# Side-chain swaps in a minibinder for a plasmid stabilization protein

The target was a plasmid stabilization protein from Alphaproteobacteria, possibly a single domain of it, and the binder was a 64-residue miniprotein. All structures and changes in binding described here were computed, not measured.

Target sequence: MRLGFSPSSDRDLEDIADFIATDSPARAFTYIDEIRARCFRLLDAPNGGSPRDDLRQGLRVVPFGNYLIFYRIYPGELRIERILHGARNLAAIFDNDN

Starting design: MKEEEYWFLSENFFLAMEVAQLLFENGSKVELSEEQKEAVEFIKKPPKGRFKFIKRVLKKYGLI

Computed backbone of the complex, before any changes:
């Protein structure tokens, strides 16, 4: 099974890096590396995240700092769907996120 | 092929971040692998408003 990132999650990573870099470019680099490493560790326990079928069928979540990493299992792929700050309105995001 | 396409998109972001980090930490041009060169070319041609942080660092150190 391989790790994948949805187009929306790629944009989420860019936004996270841009946000952190405003205060600390060095931390933006290391934080993105840390998120990537956390995502790779999901391959060792794909069903370890908490189910969030209330937001999307098959959706699972794990925390990372102040962020939530949302993913789903596809044939041969663990796909990161979104990486969102935990204070955001998740229901609105998944209802209006085309 | 589908797997390569999907990994290519994500891998380019992470590789471009790696290149930006090397420039930021060393303050000079560094030797890039072929994969890193491809990632730099990839981020040069995105829709507007993409890769802002990466591009800022690459421009600051003269890579783009």
């Amino acid at each position: 099974m391989r790790l994948g990132f949805s187009p929306s999650s790629d944009r989420d990573l860019e936004d996270i890096a841009d946000f952190i870099a405003t205060d600390s470019p060095a931390r933006a680099f290391t934080y993105i590396d840390e998120i990537r490493a956390r995502c790779f560790r999901l391959l060792d326990a794909p069903n370890g995240g908490s189910p969030r079928d209330d937001l999307r069928q098959g959706l699972r979540v794990v925390p990372f700092g102040n962020y939530l990493i949302f993913y789903r299992i596809y044939p041969g792929e663990l796909r990161i769907e979104r990486i969102l700050h935990g204070a955001r309105n998740l229901a609105a995001i998944f209802d209006n996120d085309n | 092929m589908k797997e390569e396409e999907y990994w290519f998109l994500s891998e380019n972001f992470f590789l471009a971040m790696e290149v930006a980090q090397l420039l930021f930490e060393n303050g000079s041009k560094v030797e890039l692998s072929e994969e890193q060169k491809e990632a730099v070319e990839f981020i040069k041609k995105p829709p507007k408003g993409r890769f802002k942080f990466i591009k800022r660092v690459l421009k600051k150190y003269g890579l783009i």

The starting design laid its first helix across the target. At one end, binder E3, Y6 and W7 met the target's opening strand, from R2 to F5. In the middle, binder F13 and F14 packed against target L13 and I32, while binder E11 formed a salt bridge with target R36. Farther along, binder M17, A20, Q21 and F24 gathered around target F29. A second patch came from binder loop residues R50 and F51, beside target E14, and from F53 in the third helix. Each variant was made from the best design so far, called the parent, and compared with it.

1. With Y6V/M17I/F51N in place, predicted binding was much weaker than for the parent. In the first helix, Y6 had packed against target G4, F5 and R79 and hydrogen-bonded to the last two, whereas the short valine only grazed F5. I17 lost methionine's contact with target I32 and scarcely reached F29. N51 stayed against target E14 and binder R50 gained a salt bridge with target D15, but the bridge from binder E3 to target R2 disappeared. Lost packing along the helix probably outweighed the gains.

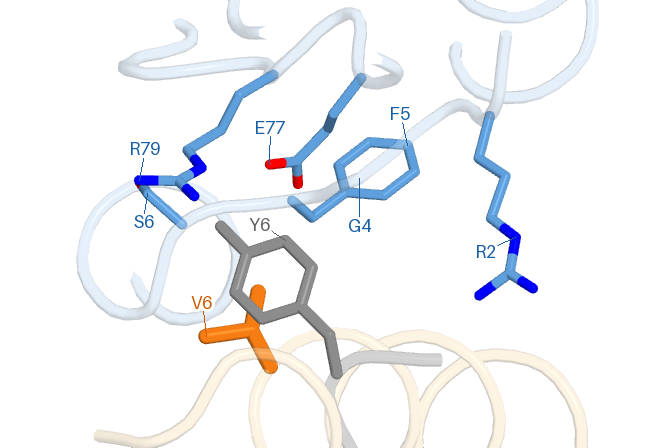
Y6V beside target G4, F5 and R79, with the old side chain in gray, the new one in orange and target residues in blue. Dashes in these pictures mark polar contacts in a single prediction; some don't hold up in repeat predictions, and the text doesn't count them.

2. The E3D/F14M/A20L variant was expected to bind far more weakly than the parent, and it could not be placed reliably on the target. The swaps shortened the acid that paired with target R2, removed a ring lying among target F5, L13, I32 and R36, and added bulk against target F29. Any of these could have spoiled the fit.

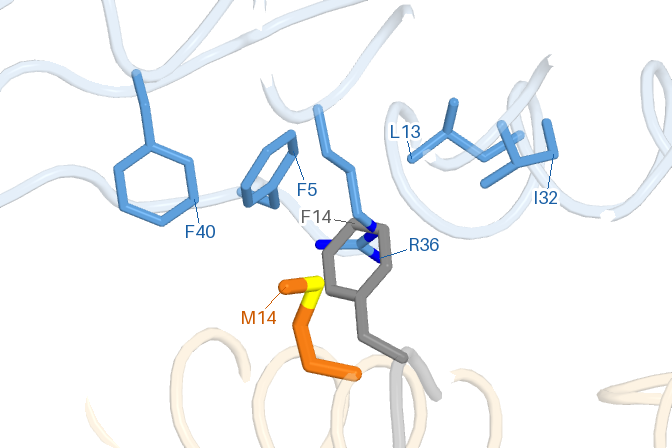
F14M among target F5, L13, I32 and R36.

3. Y6F/F24M/F51L disfavored complex formation in the model. F6 still packed on target G4 and F5 and now met S6 and P7, but it lost R79 and both of tyrosine's hydrogen bonds. M24 kept target P25 and F29 while losing A26, and L51 packed on target E14 without the former backbone hydrogen bond. These conservative swaps each gave something up, and the losses may have added together.

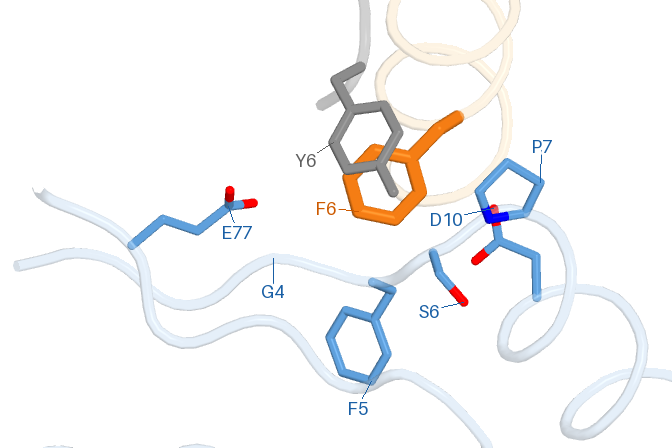
Y6F near target G4, F5, S6 and P7, with the old binder laid onto the new pose.

4. With E3R/Y6V/F51K, computed binding fell far below the parent's, and no dependable pose emerged. Arginine replaced the acidic partner of target R2 with a like charge, and valine again removed the tyrosine's reach. Lysine might have paired with target E14, but any such benefit did not rescue the combination.

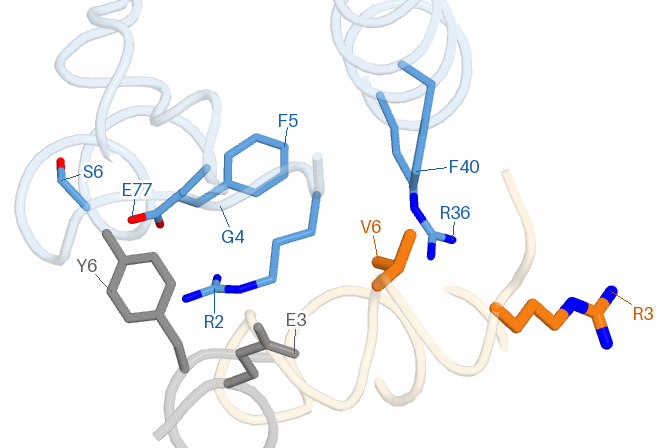
Y6V and E3R near target R2, G4 and F5, with the variant laid onto the parent's pose.

5. The F53E variant was predicted to bind much more weakly, with no convincing placement on the target. F53 had packed against target D18, A21, P25, A28 and F29, and its backbone had hydrogen-bonded to D18. Glutamate would bring a negative charge into a mostly nonpolar hollow bordered by an aspartate. As the only swap, it showed how heavily the modelled complex depended on this position.

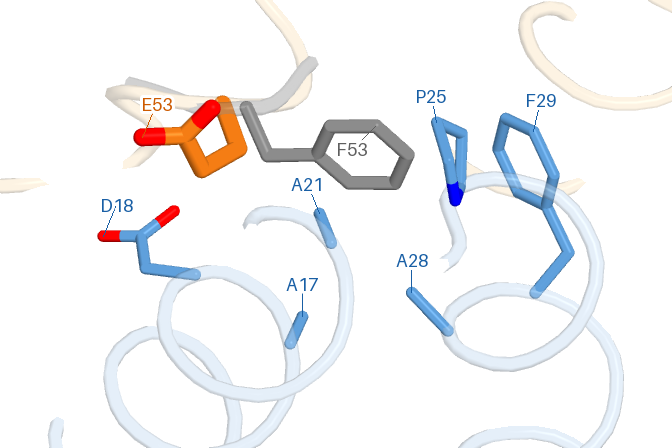
F53E beside target D18, A21, P25, A28 and F29, with the variant laid onto the parent's pose.

6. F14N/G49F/V57K strongly disfavored the predicted complex and left its arrangement uncertain. Asparagine put a small polar group where F14 had covered a largely hydrophobic patch. Binder G49 and V57 had only brushed target R11 and F29, respectively, but a bulky loop residue or a new charge in the third helix could also have disturbed the binder's own fold.

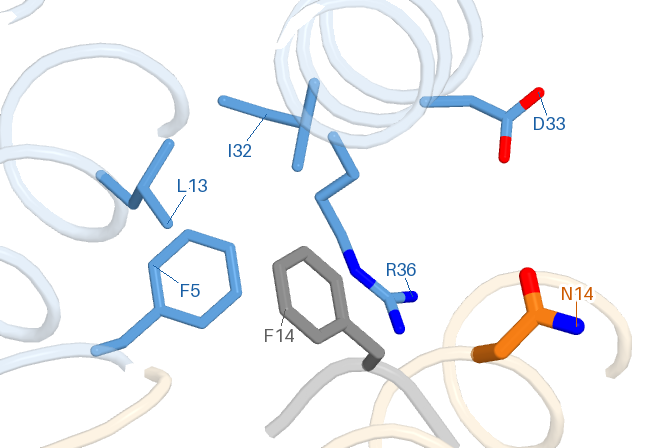
F14N among target F5, L13, I32 and R36.

7. With Y6F/F14I/F24M, modelled binding was again far weaker, and the pose was unresolved. Two of these swaps had appeared in variant 3, which still docked; here F14I accompanied them instead of F51L. The comparison suggested that a branched aliphatic side chain could not stand in for the flat ring at position 14.

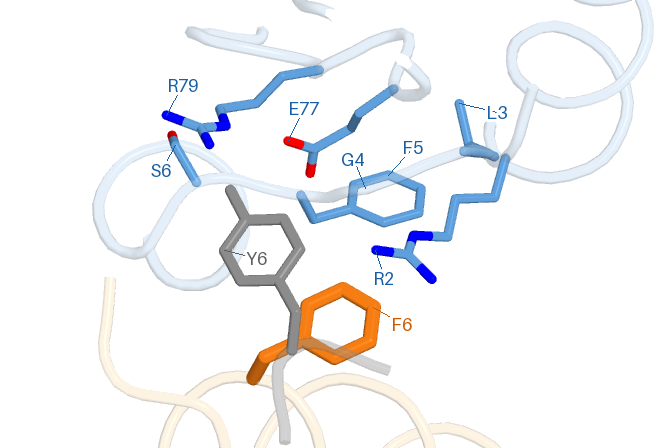
Y6F near target G4, F5 and R79.

8. The Y6R/W7I/F24Y variant was expected to bind more strongly and became the parent. R6 retained the hydrogen bond to the backbone of target F5, packed on F5, S6, P7 and R79, and added a salt bridge with target E77, despite lying near the positive R79. I7 gave up tryptophan's packing on target R2 and L3, while Y24 preserved the contacts with target P25, A26 and F29. The new ion pair was a plausible source of the gain, although no swap was tested alone.

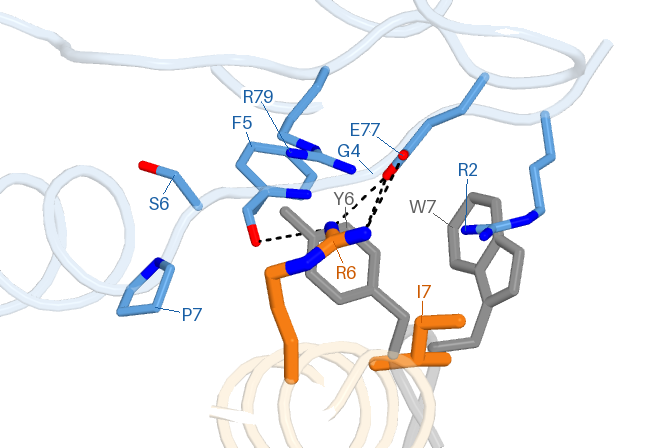
Y6R and W7I near target R2, F5, P7, E77 and R79.

9. F8R favored complex formation in the prediction and was carried forward. Neither side chain at this first-helix position made steady contact with the target, and binder R6 even lost its packing on target F5 and S6. The contacts therefore did not explain the gain, though arginine may suit an outward-facing site better than a hydrophobic ring.

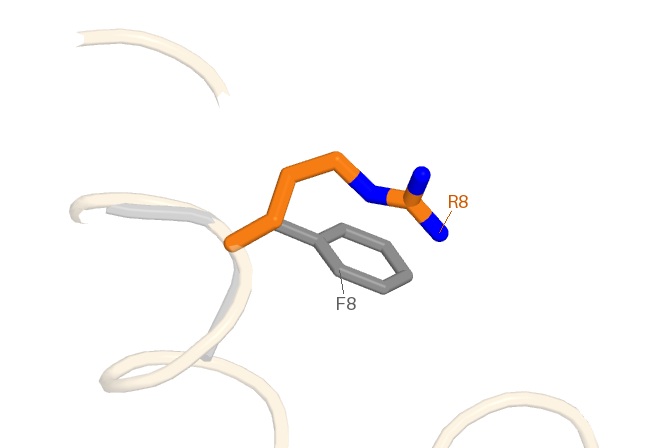
F8R, with no target residue close enough to be drawn.

10. With K2S/S10T/E35K, predicted binding was stronger, and all three swaps were kept. In the parent, S10 had hydrogen-bonded to target D10 and the backbone of target F5. Threonine kept the bond to D10 and traded the other for packing on F5, as its extra methyl group might allow. Binder positions 2 and 35 made no lasting target contact, but their share of the gain could not be separated.

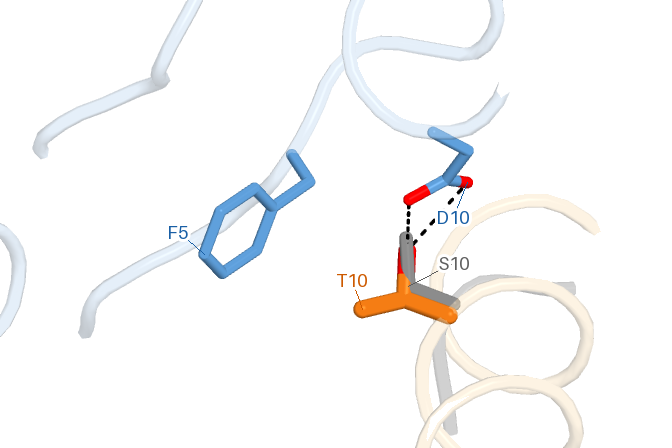
S10T beside target F5 and D10.

11. The F13L/F14W/F51D variant was predicted to bind far less well than the parent and found no reliable pose. Leucine removed the ring lying on target L13 and E14, tryptophan may have been too large for the neighboring site, and aspartate introduced an acid where F51 had touched target E14. Poor fit and charge repulsion were both possible causes.

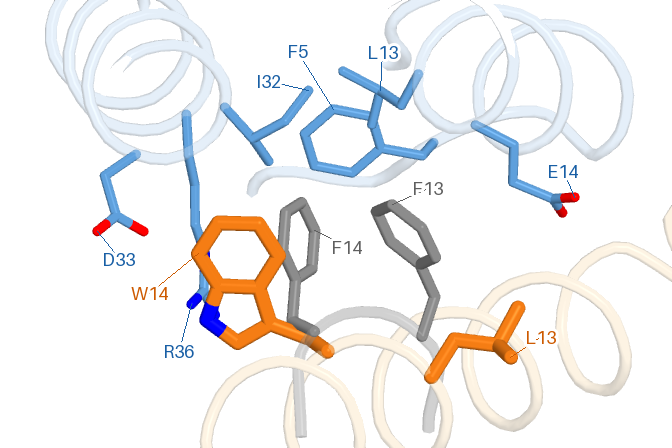
F14W and F13L near target F5, L13, E14 and I32, with the variant laid onto the parent's pose.

12. R6E/F13Y/Q21E strongly disfavored the modelled complex. E6 still touched target P7 but lost the salt bridge with E77, and it formed none with target R2 or R79. E21 kept its packing on target F29 while bringing a negative charge near D33. Y13 made the same contacts as phenylalanine, so the two new acids were the likelier culprits.

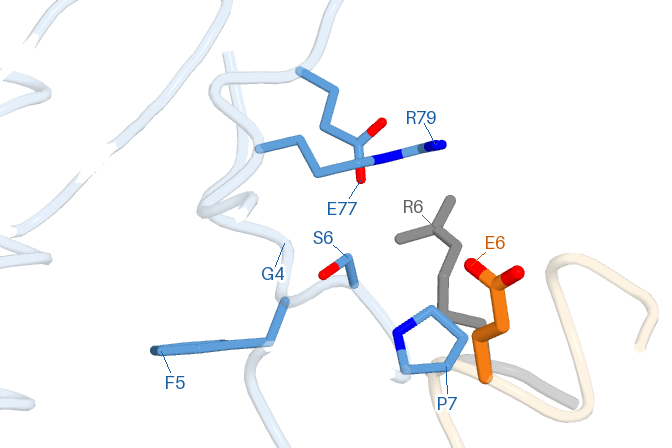
R6E near target P7, E77 and R79.

13. With K29P/L32I/R56S, computed binding was about the same, and the parent was retained. The first two positions lay in a binder loop and the last in the third helix. None had a stable target contact before or after, consistent with the neutral result.

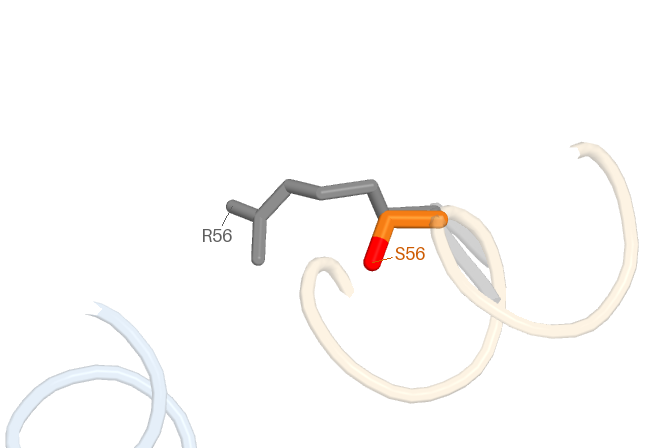
R56S, with no target residue within drawing range.

14. The K52R/F53Y/V57I variant was expected to bind much more weakly. Y53 kept all of phenylalanine's contacts and added a hydrogen bond to the backbone of target P25. R52, like lysine, just grazed target D18, and I57 lost valine's slight contact with target F29. These changes hardly accounted for so large a drop, though a hydroxyl in the nonpolar hollow may have cost more than its hydrogen bond returned.

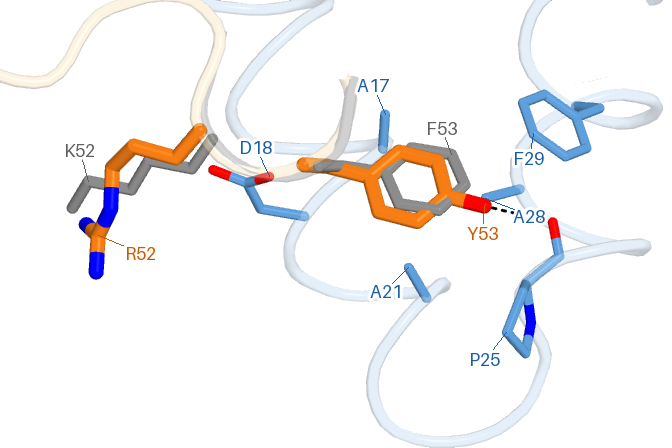
F53Y and K52R near target D18, A21, P25, A28 and F29.

15. N26H left predicted complex formation essentially unaffected and was not kept. This first-helix position lay beyond Y24, and neither asparagine nor histidine engaged the target.

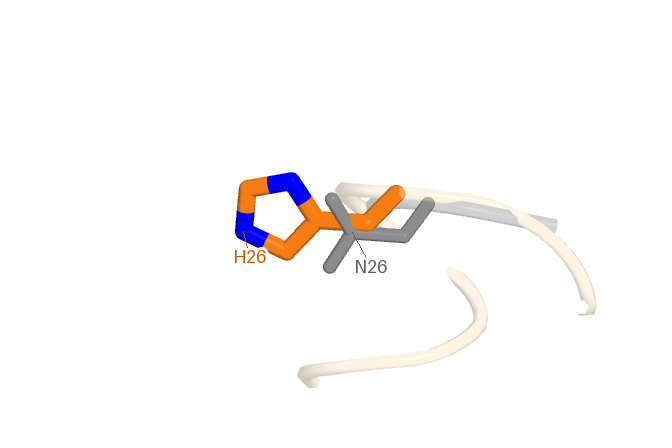
N26H, with no target residue near enough to appear.

16. With Y61H, modelled binding was on par with the parent, which stayed in place. Both rings at this third-helix position lacked steady target contacts, so the interface presumably had little to gain or lose.

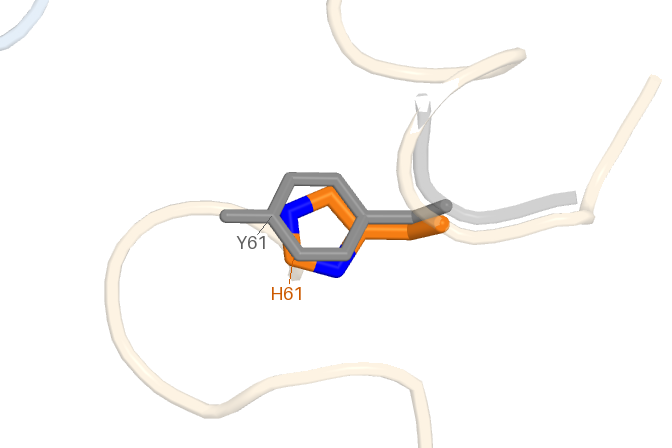
Y61H, with no target residue close enough to be shown.

The best design overall was variant 10, which differed from the start by K2S/Y6R/W7I/F8R/S10T/F24Y/E35K. It was predicted to bind far more strongly than the starting design, through a confidently modelled interface.

Final design: MSEEERIRLTENFFLAMEVAQLLYENGSKVELSEKQKEAVEFIKKPPKGRFKFIKRVLKKYGLI

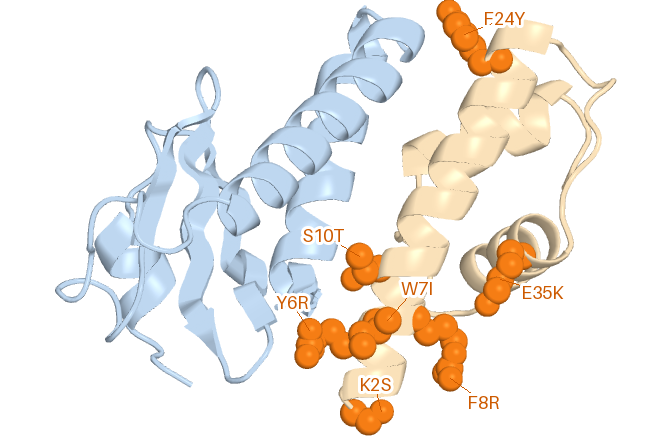
The whole final complex, with the target in pale blue, the binder in pale orange and side chains that differ from the start as orange spheres.

For this target, the predictions favored a hydrophobic core with matched polar groups at its edges. Phenylalanine was preferred at binder position 53, in the hollow formed by target A21, P25, A28 and F29, and at position 14, over target F5, L13 and I32. Every variant that replaced either fared far worse, although only F53E was tested alone. The best design also kept F13 against target L13, and M17, A20, Q21 and an aromatic ring at 24 around target F29.

At the edges, the predictions favored an acid at binder position 3 for target R2, arginine at 6 for target E77, threonine at 10 for target F5 and D10, and R50 and F51 against target E14. Arginine was also preferred to phenylalanine at position 8, away from the interface. The changes to avoid, mostly judged in combination, were shrinking, enlarging or adding polarity to the core rings, reversing the charge at 3 or 6, and placing acids near target E14, D18 or D33.